The starting design is a nanobody that sits with all three of its CDR loops against the target, a large polyvalent protein associated domain-containing protein from Oscillospiraceae, or possibly one domain of it.

Target sequence: MILTINEDAYRFKTLSEFKSSMSRGGDVEFKWKGTDYTLSSIWPNEKMKFSIGPCTRVEKDCTVYDTVDELLEYKVGGDRLRDIITQAEIIDRTL

Starting design: QVQLVESGGGLVQAGGSLRLSCAASGAVRSLSVVTWFRQAPGKEREFVAAVYLRSGITTYLPSVKGRFTISRDNAKNTVYLQMSSLKPEDTAVYYCGGQKGGLKPIEENVDYWGQGTQVTVSS

Folding the sequences together gives this model.
């Protein structure tokens, strides 16, 4: 049996780690159930907000939230982000 | 590493238009935000406009909103600044900066700078 473990520096081990990363301007690309998602801290004005969706650099199809707590309720293929982000494959992120 | 190269600057009459380009090469997937700044002689560099590359969300300096449009062409890894209704006070060296993260688009957070392109608006 070959056990594959996501052990690189990109994995979020806890929800608290994820929240901290986003509050510092985090930028995340992750895969869940075969679909790639992007998640970004943004500054559309003087306040940080959070964008998430199956976005590409060519397409704009993202939802914007005012807070990380609201972001965590985003549905990723029917699953809440808060429930899956520590298990998702992280393709890239801000460390 | 990412390299940024500005182009499109020049001399233009007041009321005219220019389009600046910021071409990115190298590890371009690492970029999250591209921002235009400008610096007039004897003045501090100031923010002009930013685009968040993944979402397409844009922000503008209030004095240029409605006259300048920042946009992206992800297939060409290029960000544009379309400048219209130009005024002599827009005269400056325009710089593009790239950020790896979604921090506030201020010059202290820029990871990669272009060389700058001169824009001169005559009356």
């Amino acid at each position: 049996m070959i056990l594959t473990i996501n052990e690189d520096a990109y994995r979020f081990k806890t929800l608290s780690e994820f929240k901290s990363s986003m509050s510092r301007g985090g930028d995340v690309e992750f895969k869940w159930k075969g679909t790639d998602y992007t998640l970004s801290s943004i500054w559309p004005n003087e306040k940080m907000k959070f964008s998430i969706g199956p976005c590409t650099r060519v397409e704009k199809d993202c939802t914007v939230y005012d807070t990380v707590d609201e972001l965590l309720e985003y549905k990723v293929g029917g699953d809440r982000l808060r429930d899956i982000i520590t298990q998702a494959e992280i393709i890239d992120r801000t460390l | 590493q990412v390299q940024l190269v500005e182009s499109g600057g020049g001399l233009v009459q007041a009321g005219g238009s220019l389009r600046l380009s910021c071409a990115a090469s190298g590890a371009v997937r690492s970029l999250s935000v591209v921002t235009w700044f400008r610096q007039a002689p004897g003045k501090e560099r100031e923010f002009v406009a930013a685009v968040y590359l993944r979402s397409g969300i844009t922000t503008y300096l209030p004095s240029v909103k409605g006259r300048f449009t920042i946009s992206r062409d992800n297939a060409k890894n290029t960000v544009y600044l379309q400048m219209s209704s130009l005024k002599p006070e827009d005269t400056a060296v325009y710089y593009c900066g790239g950020q790896k993260g979604g921090l506030k688009p201020i010059e202290e957070n820029v990871d990669y700078w272009g060389q700058g392109t001169q824009v001169t608006v005559s009356s």

Residues are numbered sequentially along each chain, not by an antibody scheme. All structures here are computed, and the effect of each replacement is inferred from a prediction rather than measured.

The binder's R29 and S32 in CDR1, along with R54 in CDR2, meet the acidic target residues D27 and E29. Also in CDR2, Y52, I57 and T59 cover target I42 to P44. CDR3 reaches the target's G25, W43 and E46, while framework N74 rests on target R57. This is our first working design, the one each variant is built on and compared with until something improves on it.

The first variant combines L53G and L103N. The binder's L53 has no steady target contact, and L103 only brushes target R24, G25 and W43. Predicted affinity falls, and the binder no longer has a reliable placement. Added flexibility in CDR2 or lost hydrophobic bulk in CDR3 could be responsible.

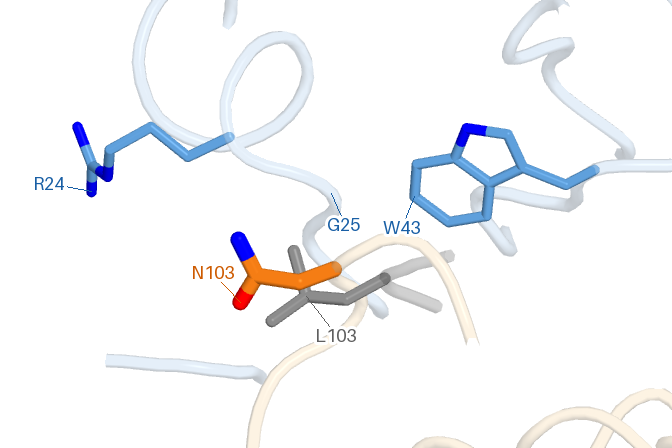
L103N near target R24, G25 and W43, with the old side chain in gray, the new one in orange and target residues in blue. Each close-up shows one of several predicted models, with close polar atoms joined by dashes; the text follows the consensus of the predictions, so the two can differ.

Next come S55T and I106P. The binder's S55 grazes target I42, S51, K60 and C62, while I106 makes no consistent contact. The result is a large fall in predicted affinity, with no clear binding position. Such light contacts explain little, though both new residues restrict the backbone and may distort their loops.

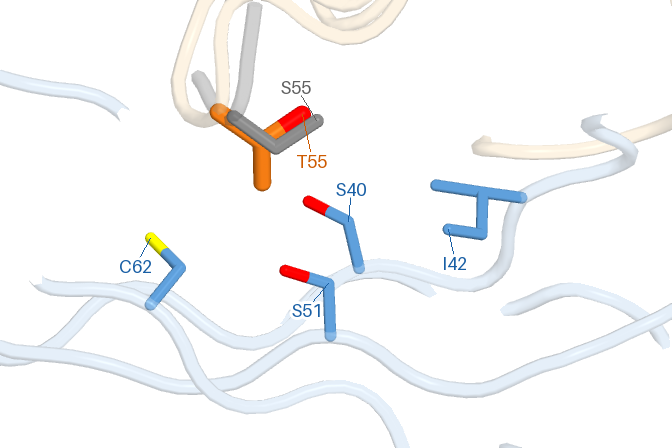
S55T with target S40, I42, S51 and C62.

Y52F is then paired with L103N. The binder's Y52 lies against target I42 and hydrogen bonds to the backbone of W43, and L103 is at the fringe of the interface. Predicted affinity falls sharply and the pose becomes uncertain. Phenylalanine lacks the hydroxyl for that hydrogen bond, a plausible cost, but L103N may contribute too.

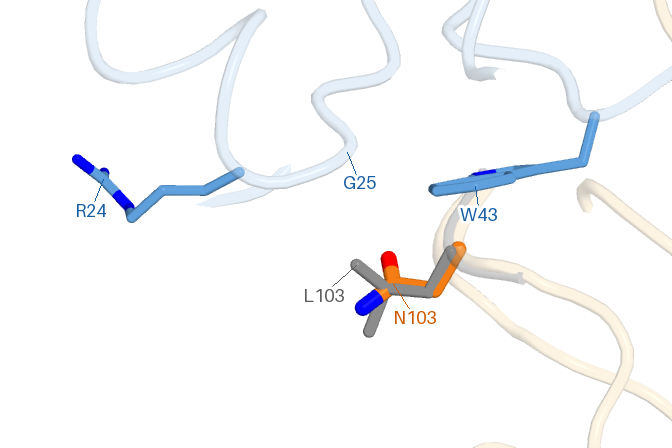
L103N beside target R24, G25 and W43, overlaid on the earlier pose.

R29Y and G102I alter two sets of polar contacts. The binder's R29 forms a salt bridge with target E29, and the backbone of G102 hydrogen bonds to the G25 backbone and to W43. This variant falls far below the working design in predicted affinity and finds no settled pose. Tyrosine gives up the charge, and isoleucine may not fit where the chains come so close.

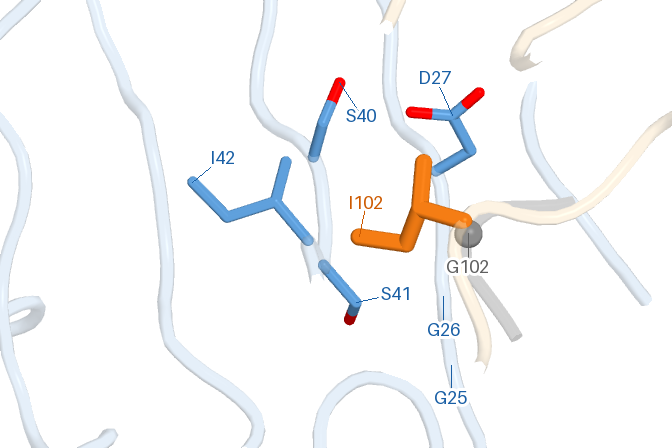
G102I overlaid on the earlier pose, among target G25 to D27 and S40 to I42.

Another variant carries K100R, at a lysine that just reaches target T94, and G102H, at the same hydrogen-bonded glycine. Again predicted affinity falls steeply, leaving the binding position unclear. Since lysine to arginine is conservative, the ring added at 102 is the likelier cause.

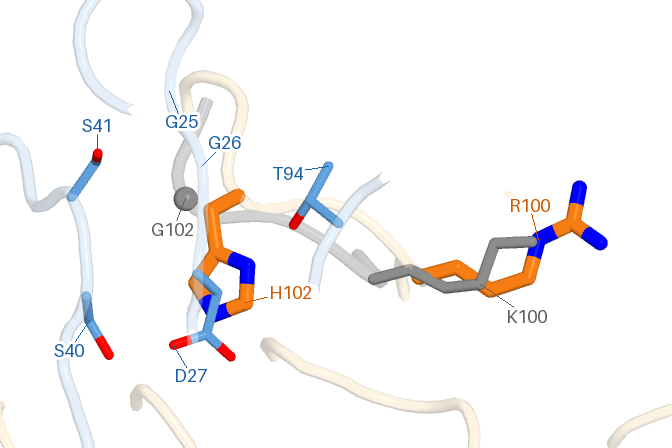
G102H and K100R with target G25 to D27, S40, S41 and T94.

L53W and T59W put two tryptophans into CDR2, replacing a leucine with no lasting contact and a threonine that rests on target P44. Predicted affinity falls, and no dependable pose emerges. One or both rings may be too bulky for the space.

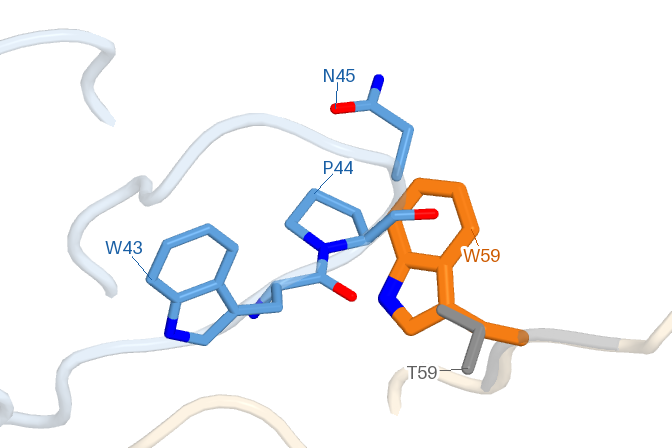
T59W near target W43, P44 and N45, superimposed on the earlier pose.

R54L comes with T59K. The binder's R54 makes a salt bridge with target D27 and leans on T38, while T59 meets P44. There is a large fall in predicted affinity and no well-defined complex. Leucine cannot pair with an aspartate, which probably matters, although the new lysine may share the blame.

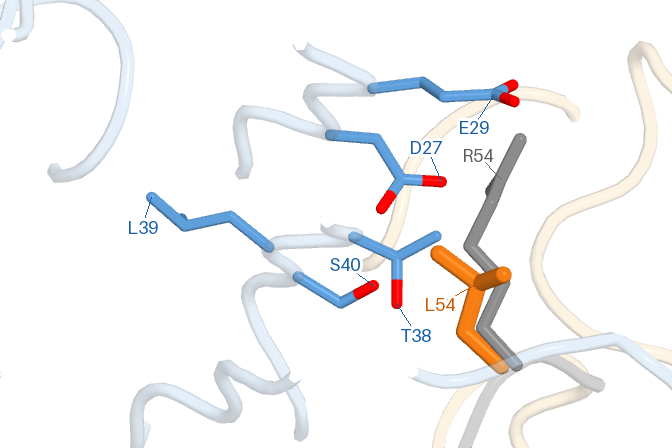
R54L on the earlier pose, with target D27, E29 and T38 to S40.

R29W and R54H replace both arginines that pair with target E29 and D27. Predicted affinity falls, with the binder's placement left in doubt. Tryptophan is neutral and histidine mostly so, making both salt bridges likely casualties.

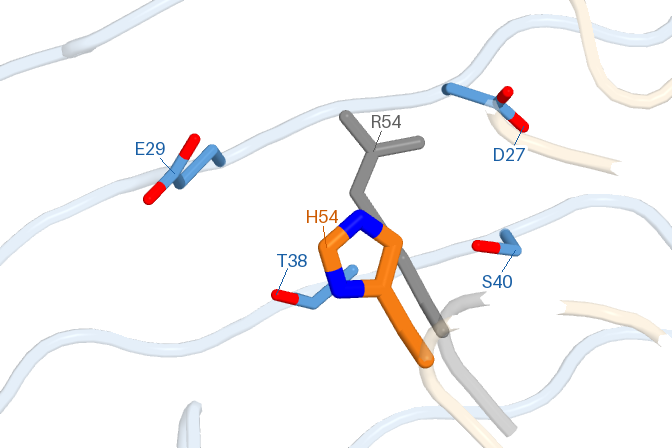
R54H with target D27, E29, T38 and S40.

Y52F and R54N change the binder residues that bond to the target's W43 backbone and to D27. Here predicted affinity falls a long way, again without a trustworthy pose. The variant lacks both the hydroxyl and the positive charge, and their costs cannot be separated.

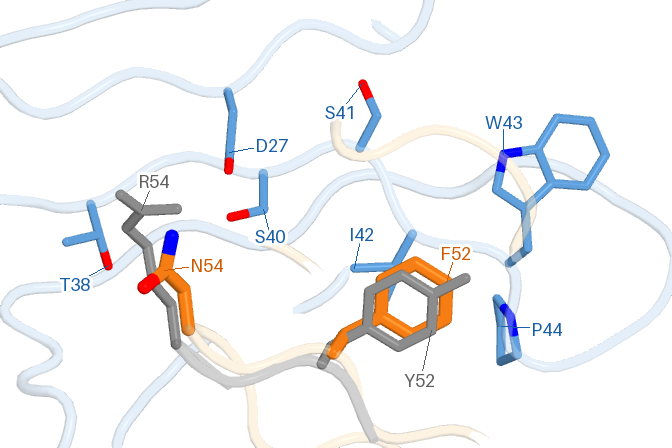
R54N and Y52F laid over the earlier pose, with target D27, T38 and S40 to P44.

L53P and G101L involve a leucine with no regular target partner and a glycine that skims target G25. Predicted affinity rises substantially, and this becomes the working design. The backbone of P53 hydrogen bonds to target R57, L101 lightly touches R24, G25 and T94, and binder R54 gains a salt bridge with E29. Proline may hold CDR2 in a useful shape, and leucine may fill a little empty space, but neither can be credited alone.

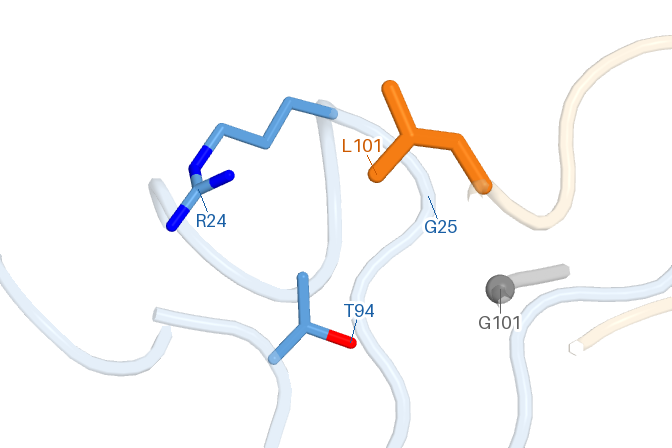
G101L with target R24, G25 and T94.

On this new background come S32T and L103T. The binder's S32 hydrogen bonds to target D27, and L103 brushes R24, G25, W43 and M48. Predicted affinity falls heavily. T103 makes new hydrogen bonds to target W43 and the S41 backbone, but T32 merely presses against D27. Binder G102 also loses both its hydrogen bonds, and K104 its salt bridge with E46. CDR3 seems to have shifted, trading away more than it gains.

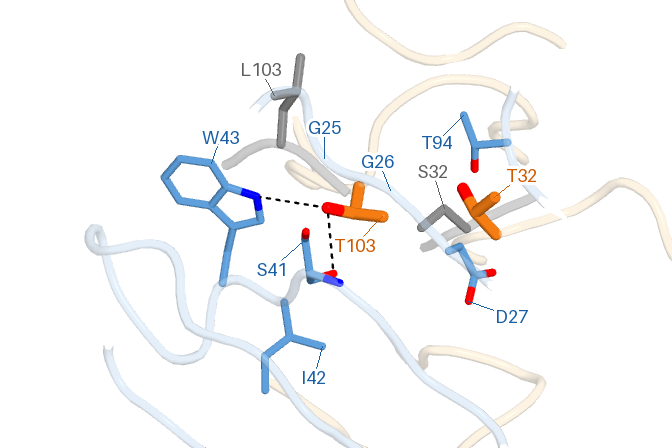
L103T and S32T with target G25 to D27, S41 to W43 and T94.

L103I by itself changes only the branching of the side chain that grazes target R24, G25, W43 and M48. Predicted affinity rises, so isoleucine joins the working design. It touches the same four residues just as lightly, and the contacts do not explain the gain.

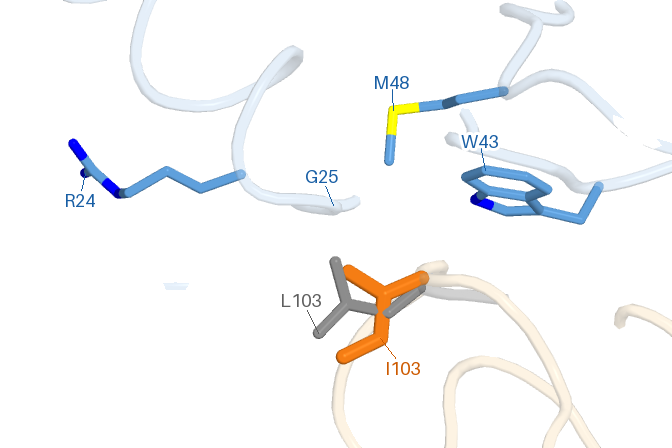
L103I with target R24, G25, W43 and M48.

R54L is now tried alone. By this point the binder's arginine lies against target D27 and forms salt bridges with D27, E29 and D92. The fall in predicted affinity is large. Leucine still touches D27 but makes none of the salt bridges, good evidence that this acidic cluster favors a positive charge.

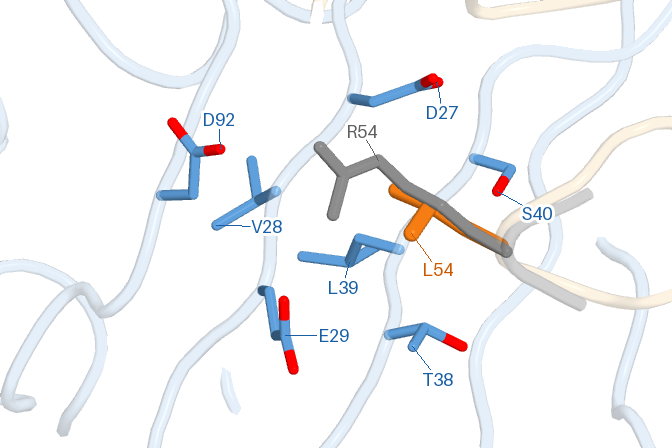
R54L with target D27 to E29, T38 to S40 and D92.

G56M and P105L follow. The binder's G56 makes glancing contact with target R57 and E59, and P105 sits against W43. Predicted affinity rises, and both replacements are carried forward. M56 lies against R57, L105 keeps the W43 contact, and binder T59 gains a hydrogen bond to the P44 backbone. Methionine can cover the nonpolar stem of an arginine, which may help, though the gain belongs to the pair.

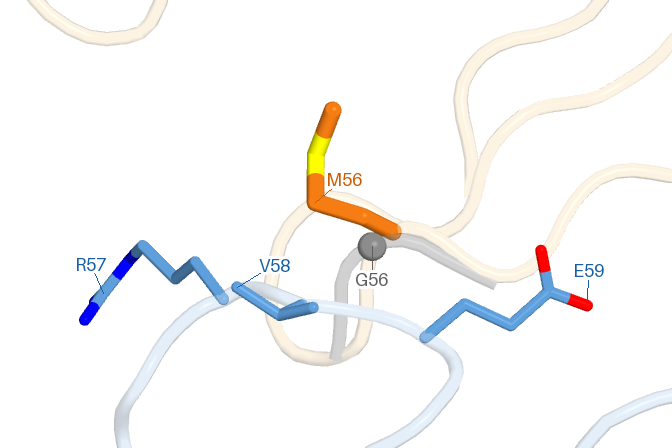
G56M with target R57, V58 and E59.

Y52F returns alongside L105P, changing the tyrosine on target I42 and the W43 backbone and restoring proline against W43. Predicted affinity falls drastically, and the pose is no longer reliable. Earlier working designs held their pose with P105, so suspicion rests mainly on the missing hydroxyl.

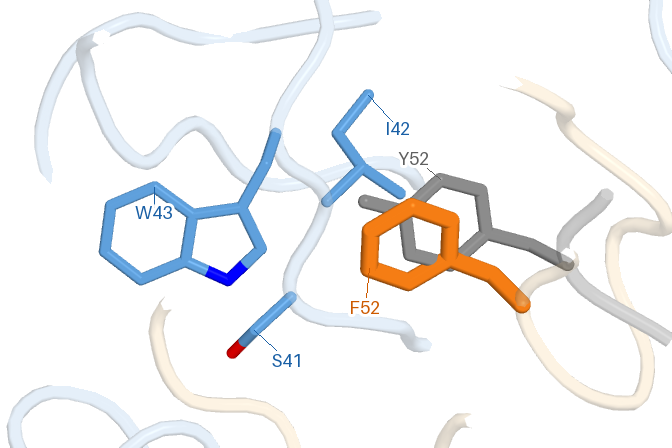
Y52F with target S41, I42 and W43.

G102R is a single replacement at the glycine whose backbone bonds to that of target G25. Predicted affinity falls a great deal, with no convincing placement. Isoleucine, histidine and arginine have all fared badly here, suggesting that the site needs glycine's small size or backbone freedom.

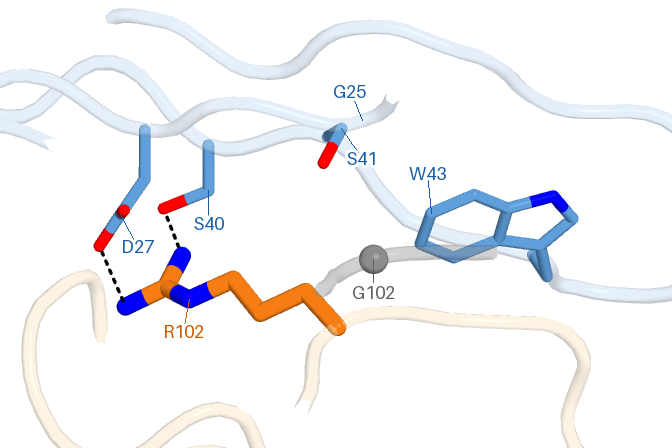
G102R with target G25, D27, S40, S41 and W43.

S32K replaces the serine that hydrogen bonds to target D27. Predicted affinity falls, even though the lysine lies against D27 and forms a salt bridge with it. That aspartate already pairs with binder R54, and serine's short, neutral side chain may simply fit better.

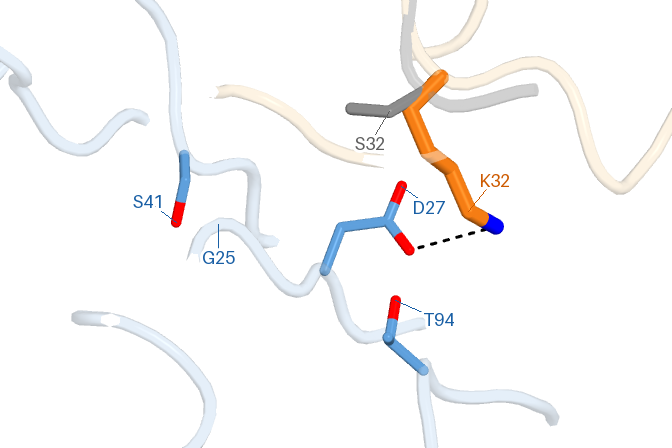
S32K with target G25, D27, S41 and T94.

I103L restores the original residue at the position skirting target R24, G25, W43 and M48. Predicted affinity is essentially unchanged, and the working design keeps I103. Leucine makes the same faint contacts, while binder G102 regains its hydrogen bond to W43 and K104 its salt bridge with E46. Isoleucine's earlier advantage therefore looks uncertain, or dependent on the surrounding sequence.

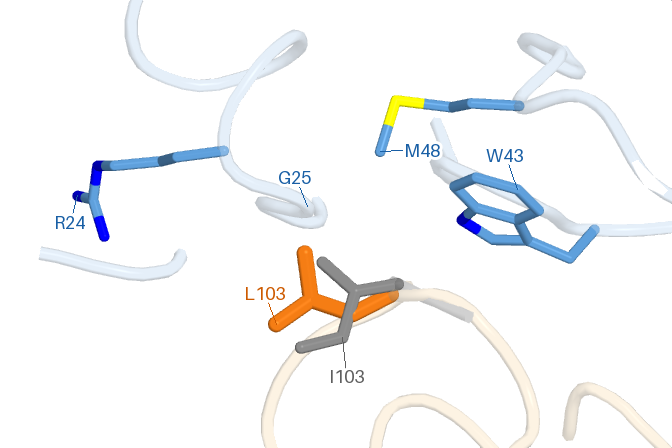
I103L with target R24, G25, W43 and M48.

I103Y and K104G change that same lightly touching isoleucine and the neighboring lysine, which rests on target W43. Predicted affinity falls markedly, and the binder has no definite position. The tyrosine may crowd the site, while glycine removes the side chain that covered W43 and may loosen CDR3.

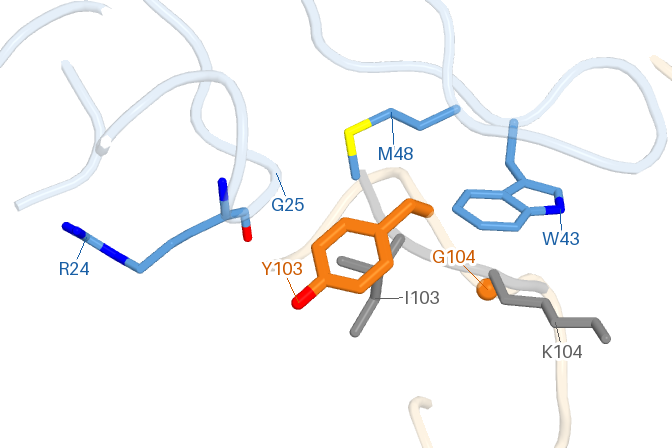
I103Y and K104G overlaid on the earlier pose, with target R24, G25, W43 and M48.

The best design overall carries L53P, G56M, G101L, L103I and P105L. Its predicted affinity is far higher than that of the start, and its interface is modelled with confidence.

Final design: QVQLVESGGGLVQAGGSLRLSCAASGAVRSLSVVTWFRQAPGKEREFVAAVYPRSMITTYLPSVKGRFTISRDNAKNTVYLQMSSLKPEDTAVYYCGGQKLGIKLIEENVDYWGQGTQVTVSS

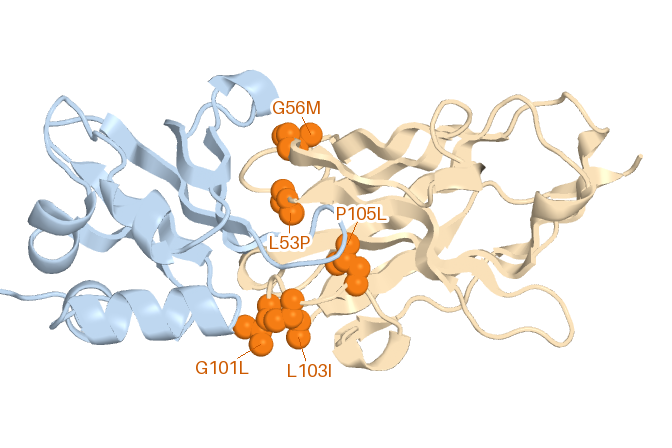
The final complex, with the target in pale blue, the binder in pale orange and side chains that differ from the start as orange spheres.

For this target, the predictions favor arginines facing the acidic strand residues D27, E29 and D92. The case is clearest for binder R54, while R29 was only replaced in pairs. Beside them, a small serine at 32 suits D27. Target I42 and the W43 backbone appear to want tyrosine at 52, with its hydroxyl intact, and binder I57 and T59 extend the contact across I42 and P44. In CDR3, the predictions favor glycine at 102 against the G25 backbone, leucine or isoleucine at 103, and side chains such as K104 and L105 covering W43.

The largest predicted gains come from positions that had little contact to lose: proline at 53 with leucine at 101, which ends up against target G25. Methionine at 56 on target R57, together with leucine at 105, adds more. The predictions argue against removing the charge at 54, putting a bulky side chain at 102, or assuming that an extra salt bridge or hydrogen bond must be an improvement.